A nanobody against the HigA family antidote protein

A helical phenylalanine, set between leucines on one side and charged residues on the other, is the most distinctive feature of this site. The target was a HigA family addiction module antidote protein from Chloroflexota, and the binder was a nanobody.

Target sequence: MATEVFESGPVDAPVHPGEILGEELEARGLSPRELALQMGRPARAIVEIVRCRRAISPTTALDLERVLGVPARLWMNLQAFYSLDMARLRRENTA

Starting design: EVQLVESGGGVVQPGGSLRLSCVASRIKFSLEFMAWYRQTPGNQRDWLATIYEGDETEYADSVKGRFTVSRDNAKNTVYLQMNSLRPEDTALYYCRDIRTPYWGQGTLVTVSS

Here is the predicted structure of the unmutated complex.
């Protein structure tokens, strides 16, 4: 009997802004280290964002805008949506 | 699965206009974060414009004043109105739900005499 398997791929899970940044970098042929150098930031900070282990701060968002041409507002909105979605999931899972 | 279908591309002369459409298969489009990008062969994919929740918009300097993004929630569609087209606007144009890492197949715009 075919099971109705619910596909719970990326559409159903909160997407960390680091996944979006990773896609931007890949499309540009730019490594996280190269981006960090252009931003004047430690490579570790950028690598942790791309690996979805660090939030995008307003300062980082402004640097991303300067270097990548993608608005800081876009990055901050992505971070806000992710943080809120994760908080909701944590509350549901602790009930 | 997320399905975004870009259309409206074609061949146009310099100075001409085109309106691109991005149709979403999901009903929840009005709450989405939508953007347009373009890519020429051998080059990186460039951000062009974003329409935010509440219909606020932002544009890359290269297209500001010539391109306008809009949304029609009743049709689950986002539009890119492109005016005063130039040969350098020739590219494959993508729409994207910014909150996901997925891309559509794109629609080709060729600006040539």
């Amino acid at each position: 009997m075919a099971t109705e398997v619910f596909e719970s791929g990326p559409v159903d899970a909160p997407v960390h802004p680091g996944e979006i940044l990773g896609e931007e970098l890949e499309a540009r042929g730019l490594s996280p280290r190269e981006l960090a150098l252009q931003m004047g930031r430690p490579a570790r900070a950028i690598v942790e964002i791309v690996r979805c282990r660090r939030a995008i701060s307003p300062t980082t968002a402004l640097d991303l805008e300067r270097v990548l041409g993608v608005p800081a507002r876009l990055w901050m909105n992505l971070q806000a949506f992710y943080s809120l979605d994760m908080a909701r999931l944590r509350r549901e899972n602790t009930a | 699965e997320v399905q975004l279908v870009e259309s409206g591309g074609g061949v146009v002369q310099p100075g001409g206009s085109l309106r691109l459409s991005c149709v979403a298969s999901r009903i929840k489009f009005s709450l989405e974060f939508m953007a347009w990008y373009r890519q020429t062969p051998g080059n990186q994919r460039d951000w062009l414009a974003t329409i935010y929740e509440g219909d606020e918009t932002e544009y890359a300097d290269s297209v500001k004043g010539r391109f306008t993004v809009s949304r029609d929630n009743a049709k689950n569609t986002v539009y890119l109105q492109m005016n005063s087209l130039r040969p350098e606007d020739t590219a494959l144009y993508y729409c994207r739900d910014i909150r996901t890492p997925y891309w559509g197949q794109g629609t080709l715009v060729t600006v040539s005499s």

Nothing was measured in an assay: all structures and effects on binding were model predictions. Numbering is sequential along each chain and follows no antibody scheme.

At the start, the binder's CDR1 and CDR3 both met that phenylalanine, target Phe81. CDR2 covered target Pro71, Arg73 and Leu74, while framework side chains hydrogen-bonded to target Glu23 and Glu24. Each round changed the current lead, initially the starting design, and was judged against it.

Round 1. The binder's CDR3 took Arg96 to Leu, Arg99 to Val and Tyr102 to Phe. Arg96 had formed a salt bridge with target Glu24, Arg99 had rested on target Phe81, and Tyr102 had grazed target Pro10. The predicted effect was negative, and no reliable pose emerged. Loss of the salt bridge may have contributed, though the changes were not separated.

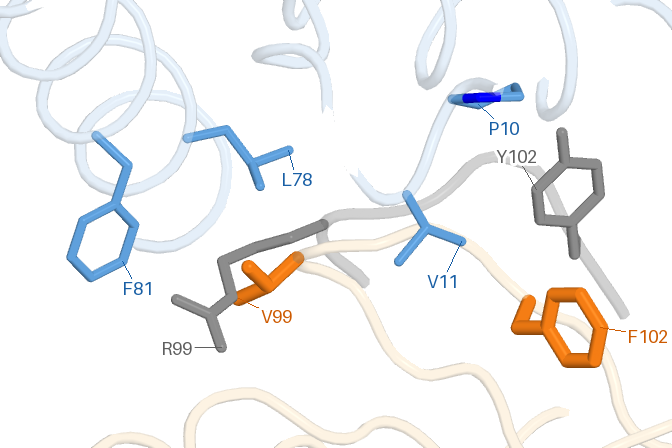
Arg99 to Val and Tyr102 to Phe laid onto the earlier pose, with old side chains gray, new ones orange, and target Pro10, Val11, Leu78 and Phe81 blue. Throughout, dashed lines are the polar contacts of just the one model drawn; the text follows the consensus of the predictions, so the two can differ.

Round 2. Thr50 to Asp in CDR2 accompanied Ile98 to Phe and Pro101 to Ala in CDR3. On the target, Thr50 had touched Leu74, Ile98 had covered Leu74 and Leu78, and Pro101 had skimmed Val15, Glu19, Ile20 and Glu23. Predicted affinity was about unchanged, so the current lead stayed. In a shifted pose, Phe98 kept both leucines, Ala101 met Val15, Asp50 nearly lost Leu74, and binder Arg96 switched to target Glu23. Gains and losses may have cancelled.

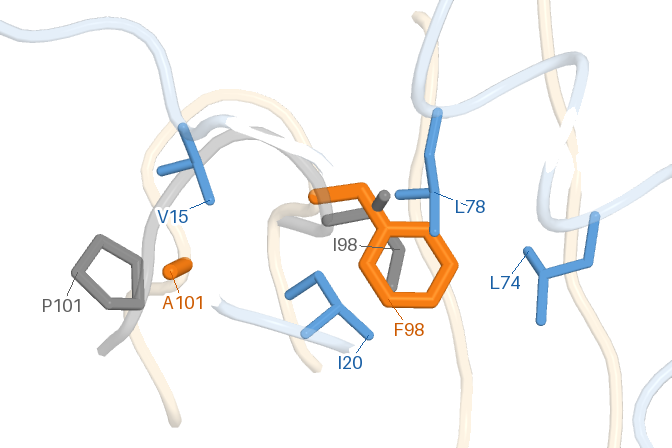
Ile98 to Phe and Pro101 to Ala, with the old binder laid onto the new pose, near target Val15, Ile20, Leu74 and Leu78.

Round 3. Ile98 to Thr, Arg99 to His and Pro101 to Ala altered residues that had lain, respectively, on the target's leucine pair, on its Phe81 and loosely beside its Val15. The combination was expected to reduce affinity sharply. The binder could not be placed with confidence; a smaller, polar threonine may have suited the leucines poorly.

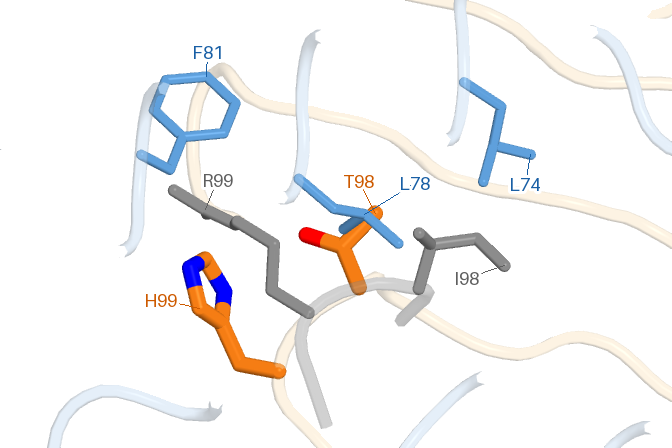
Arg99 to His and Ile98 to Thr laid onto the earlier pose, with target Leu74, Leu78 and Phe81.

Round 4. Phe33 to Leu in CDR1 came with Ile98 to Leu and Thr100 to Arg in CDR3. Phe33 had contacted target Asn77 and Phe81, Ile98 the leucine pair, and Thr100, faintly, target Ile20. These changes were predicted to boost binding and entered the current lead. Leu33 reached target Leu74, Asn77, Leu78 and Phe81, Leu98 kept Leu74, and Arg100 brushed target Ser8. The pose shifted, moving binder Arg96's salt bridge from target Glu24 to Glu23. Leu33 may have fitted the helix better, but no single change could be credited.

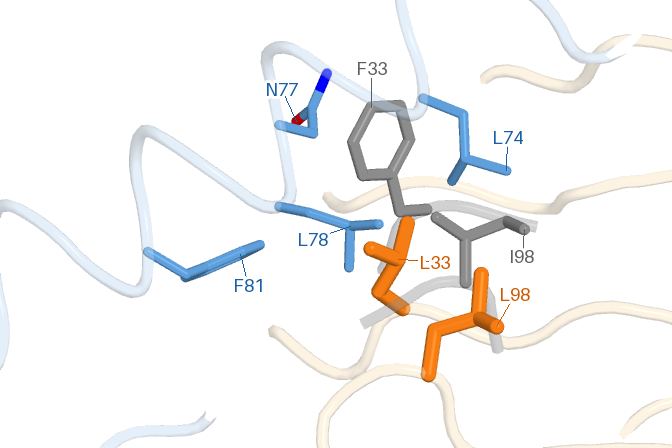
Phe33 to Leu and Ile98 to Leu against target Leu74, Asn77, Leu78 and Phe81.

Round 5. The changes were Leu31 to Ile, Tyr52 to His and Arg100 to Met. Tyr52, in CDR2, had lain against target Arg73, Leu74 and Asn77 and hydrogen-bonded to the Leu74 backbone. Leu31, in CDR1, had lacked a steady partner, and Arg100 had grazed target Ser8. The predicted effect was strongly negative, with no dependable pose. Losing the tyrosine was the likeliest cause, since it had been the most engaged.

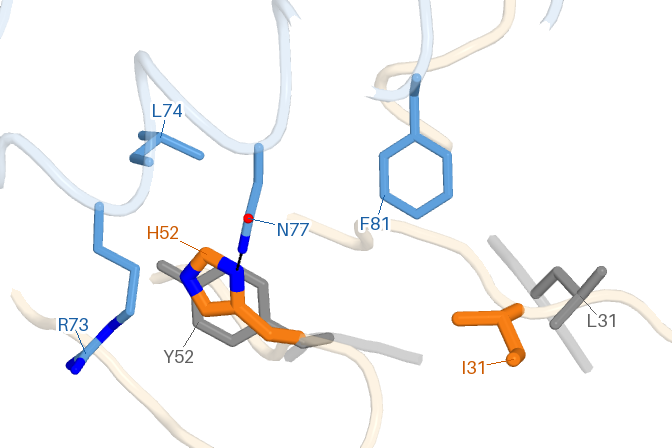
Tyr52 to His and Leu31 to Ile near target Arg73, Leu74, Asn77 and Phe81.

Round 6. Arg96 to Thr replaced the binder's salt-bridge partner for target Glu23. It was predicted to diminish binding greatly. The pose became uncertain, plausibly because a short, neutral side chain could not pair with the glutamate.

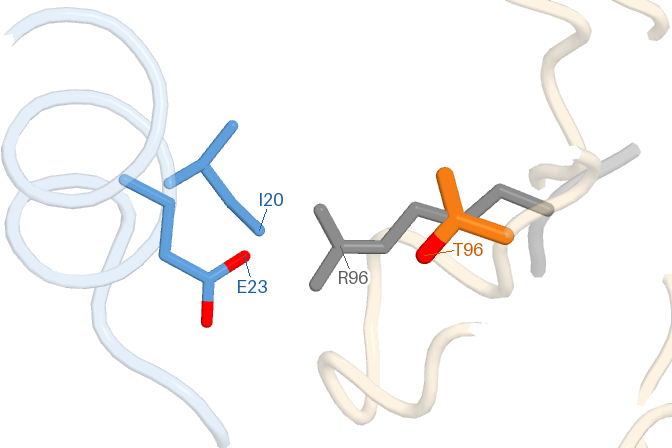
Arg96 to Thr beside target Ile20 and Glu23.

Round 7. Pro101 to Gly changed a CDR3 residue that by now had no lasting target contact. The predicted effect was positive, and the glycine joined the current lead. It only brushed target Val15, too little to explain the gain, though a freer backbone may have helped the loop settle.

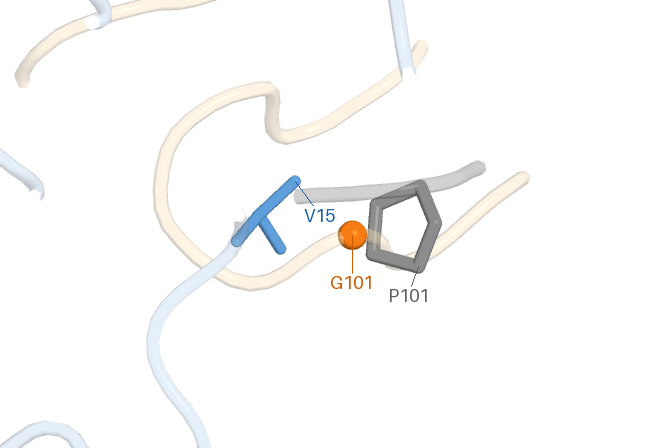
Pro101 to Gly near target Val15.

Round 8. Glu32 to Asp shortened a CDR1 side chain that had hydrogen-bonded to target Ser8. This was expected to reduce affinity. Asp32 lay against target Phe81 instead, perhaps a poor exchange for a carboxylate that had enjoyed a polar partner.

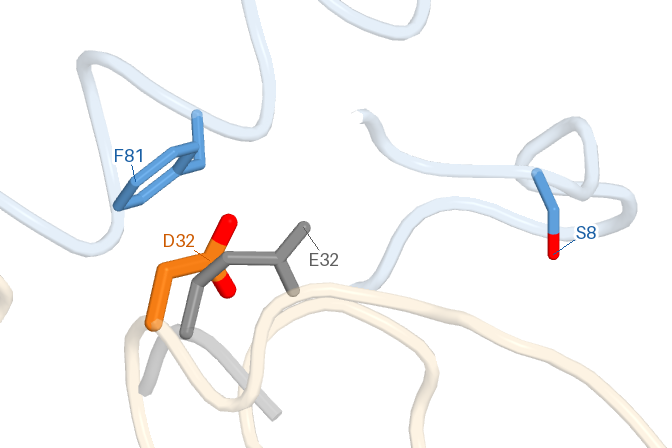
Glu32 to Asp with target Ser8 and Phe81.

Round 9. Tyr52 to Asn, Glu56 to Pro and Arg99 to Glu were made together. Tyr52 had bonded to the target's Leu74 backbone, and Glu56, also in CDR2, had paired with its Arg73. Arg99 had by now hydrogen-bonded to target Ser8, rested on Val11 and Phe81, and formed a salt bridge with Asp85, close to Arg88. The set was predicted to diminish binding severely and gave no trustworthy pose. Glu99 may have repelled Asp85, but each change removed a well-engaged side chain.

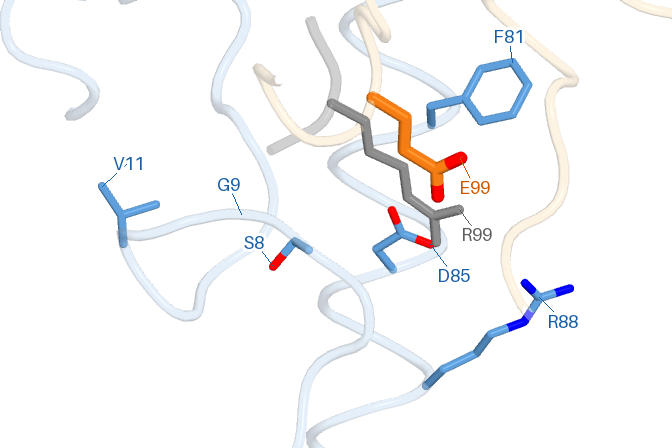
Arg99 to Glu among target Ser8, Val11, Phe81, Asp85 and Arg88.

Round 10. Ser30 to Asn and Glu32 to Asp in CDR1 accompanied Tyr52 to Trp. Ser30 had shared a backbone hydrogen bond with target Glu7, Glu32 had bonded to target Ser8, and Tyr52 to the target's Leu74 backbone. The predicted effect was large and negative. Asn30 still touched Glu7 and Asp32 kept the Ser8 bond, but Trp52 lost Leu74 entirely, and contacts around target Arg73 rearranged. The larger ring probably fitted badly, although Asp32 had also been unfavorable alone.

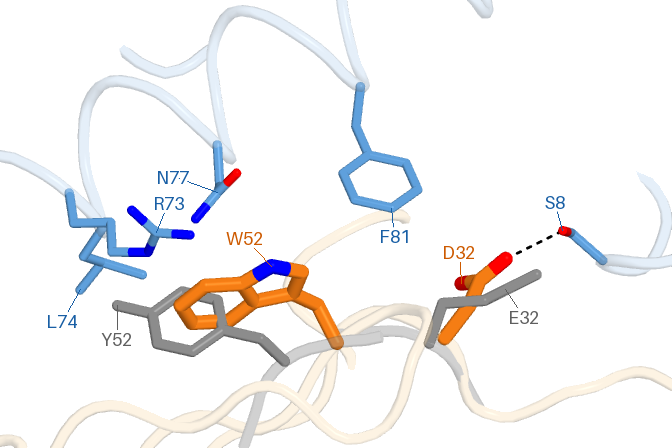
Tyr52 to Trp and Glu32 to Asp with target Ser8, Arg73, Leu74, Asn77 and Phe81.

Round 11. Arg99 to Trp exchanged the side chain that had spanned target Ser8, Val11, Phe81 and Asp85. On its own, it was expected to reduce affinity greatly. No convincing pose remained, suggesting that aromatic bulk could not replace arginine's charge and flexible reach.

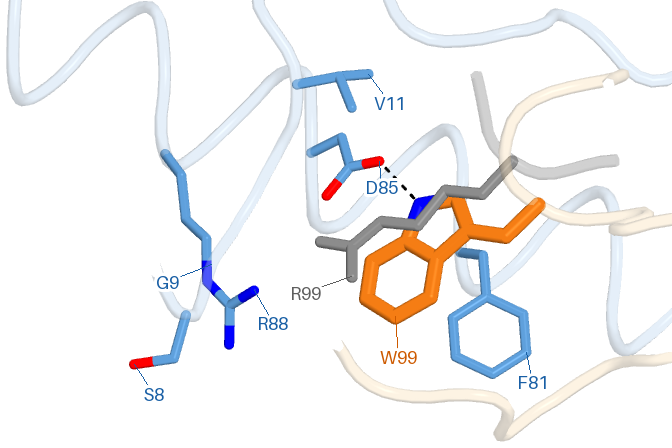
Arg99 to Trp among target Ser8, Val11, Phe81, Asp85 and Arg88.

Round 12. Glu56 to Gln neutralized a residue that had formed a salt bridge with target Arg73. The predicted effect was neutral, and the current lead kept Glu56. Gln56 still lay against Arg73 and hydrogen-bonded to it, which apparently served about as well.

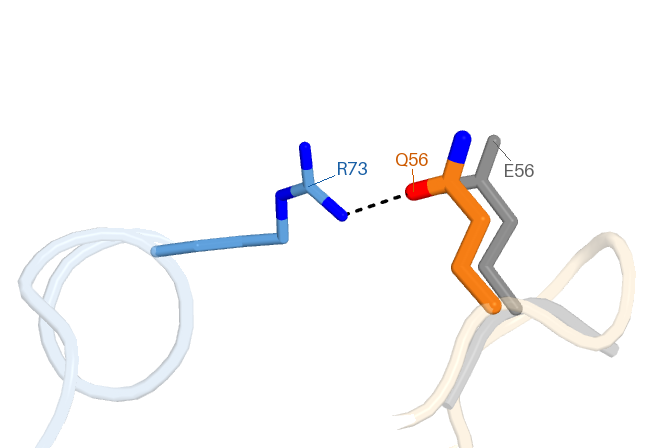
Glu56 to Gln beside target Arg73.

Round 13. Arg96 to Val put a branched hydrocarbon where arginine had paired with target Glu23. It was predicted to diminish binding. Val96 found no steady partner, again pointing to the lost salt bridge.

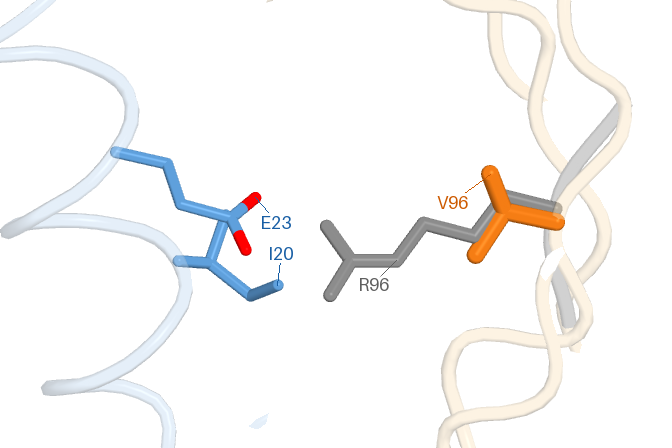
Arg96 to Val beside target Ile20 and Glu23.

Round 14. Lys28 to Phe in CDR1 came with Arg96 to Gly and Arg99 to Gly. Lys28 had skimmed target Phe6 and Glu7, while the arginines had paired with target Glu23 and Asp85. The predicted effect was heavily negative. The model settled on no reliable pose, most plausibly because both salt bridges were gone.

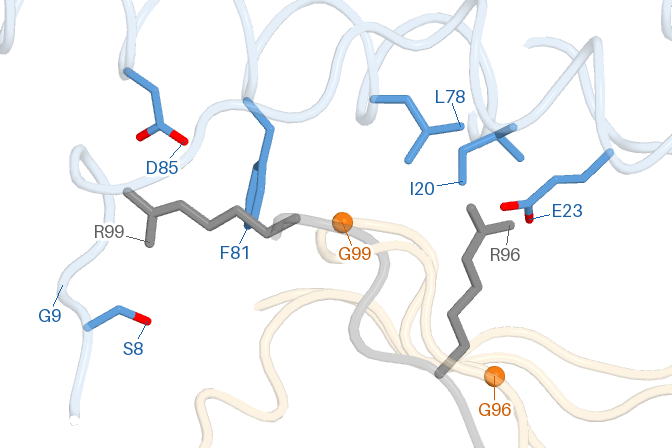
Arg99 to Gly and Arg96 to Gly with target Ser8, Glu23, Phe81 and Asp85.

Round 15. Arg96 to Asn placed a neutral amide at the position that had bridged to target Glu23. This was expected to reduce affinity markedly. Asn96 made no stable contact, although binder Lys28 gained one with target Phe6. Polarity without length or charge seemed insufficient; the contacts did not explain why valine had cost less.

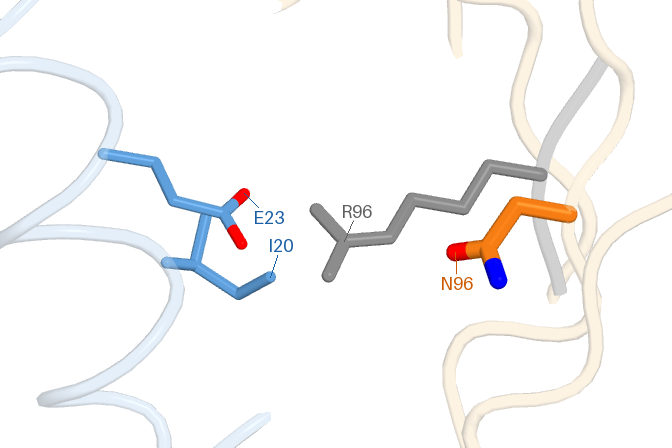
Arg96 to Asn beside target Ile20 and Glu23.

Round 16. Leu33 to Pro altered a CDR1 residue then resting on target Leu78 and Phe81. The change was predicted to diminish binding steeply. Pro33 kept only Phe81, and binder Tyr52 lost its hydrogen bond to target Leu74. Proline probably covered less of the helix and may have disturbed the neighboring loop.

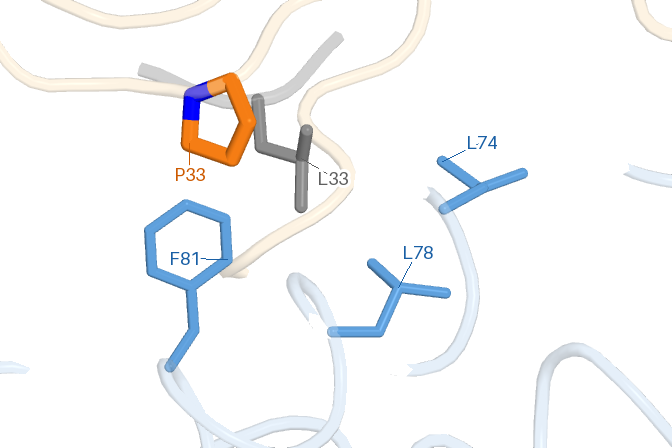
Leu33 to Pro against target Leu74, Leu78 and Phe81.

Round 17. Glu58 to Asp shortened a CDR2 side chain that had leaned on target Pro71. It was expected to enhance affinity and was carried forward. Asp58 kept Pro71 and added a salt bridge with target Arg73. Binder Thr57 also gained a backbone hydrogen bond to Arg73, and binder Leu33 regained target Asn77. The shorter acid likely placed its charge better.

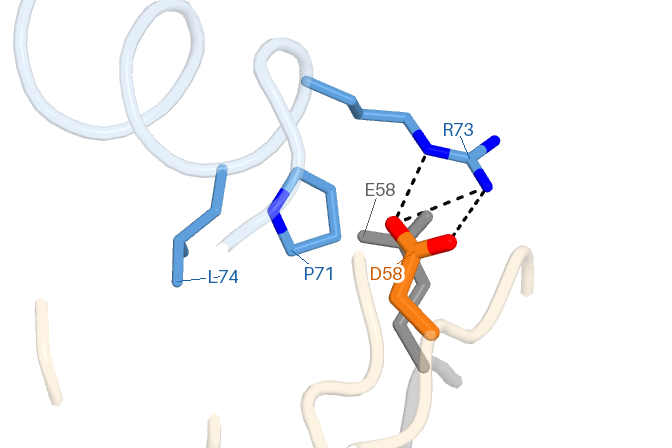
Glu58 to Asp with target Pro71, Arg73 and Leu74.

The best design overall carried Phe33 to Leu, Glu58 to Asp, Ile98 to Leu, Thr100 to Arg and Pro101 to Gly. Together these were expected to enhance affinity greatly over the start, and the interface was modelled with confidence.

Final design: EVQLVESGGGVVQPGGSLRLSCVASRIKFSLELMAWYRQTPGNQRDWLATIYEGDETDYADSVKGRFTVSRDNAKNTVYLQMNSLRPEDTALYYCRDLRRGYWGQGTLVTVSS

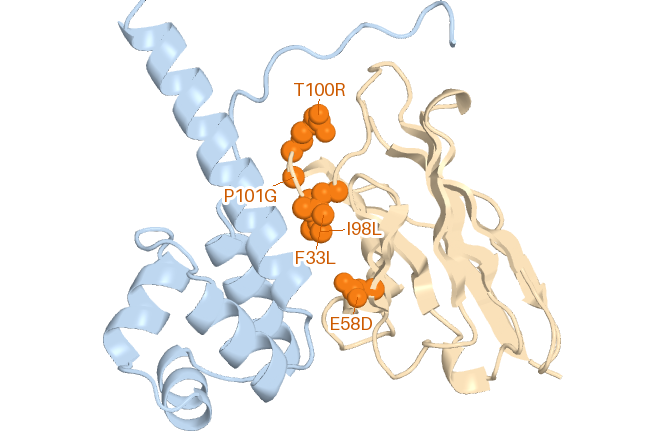
The final complex, target pale blue and binder pale orange, with side chains that differ from the start as orange spheres.

The predictions favored a hydrophobic center flanked by charge pairs. Binder Leu33 and Leu98, introduced together, covered the target helix around Leu78 and Phe81, while binder Tyr52 bonded to the target's Leu74 backbone. Arginines were preferred at binder positions 96 and 99, facing target Glu23 and Asp85. Target Arg73 was best served by aspartate at binder 58, with either glutamate or glutamine at 56, and glycine was favored over proline at 101. The predictions argued against short, neutral residues at 96, tryptophan at 99, proline at 33 and aspartate at 32. They also discouraged replacing Tyr52, though that was only tried alongside other changes.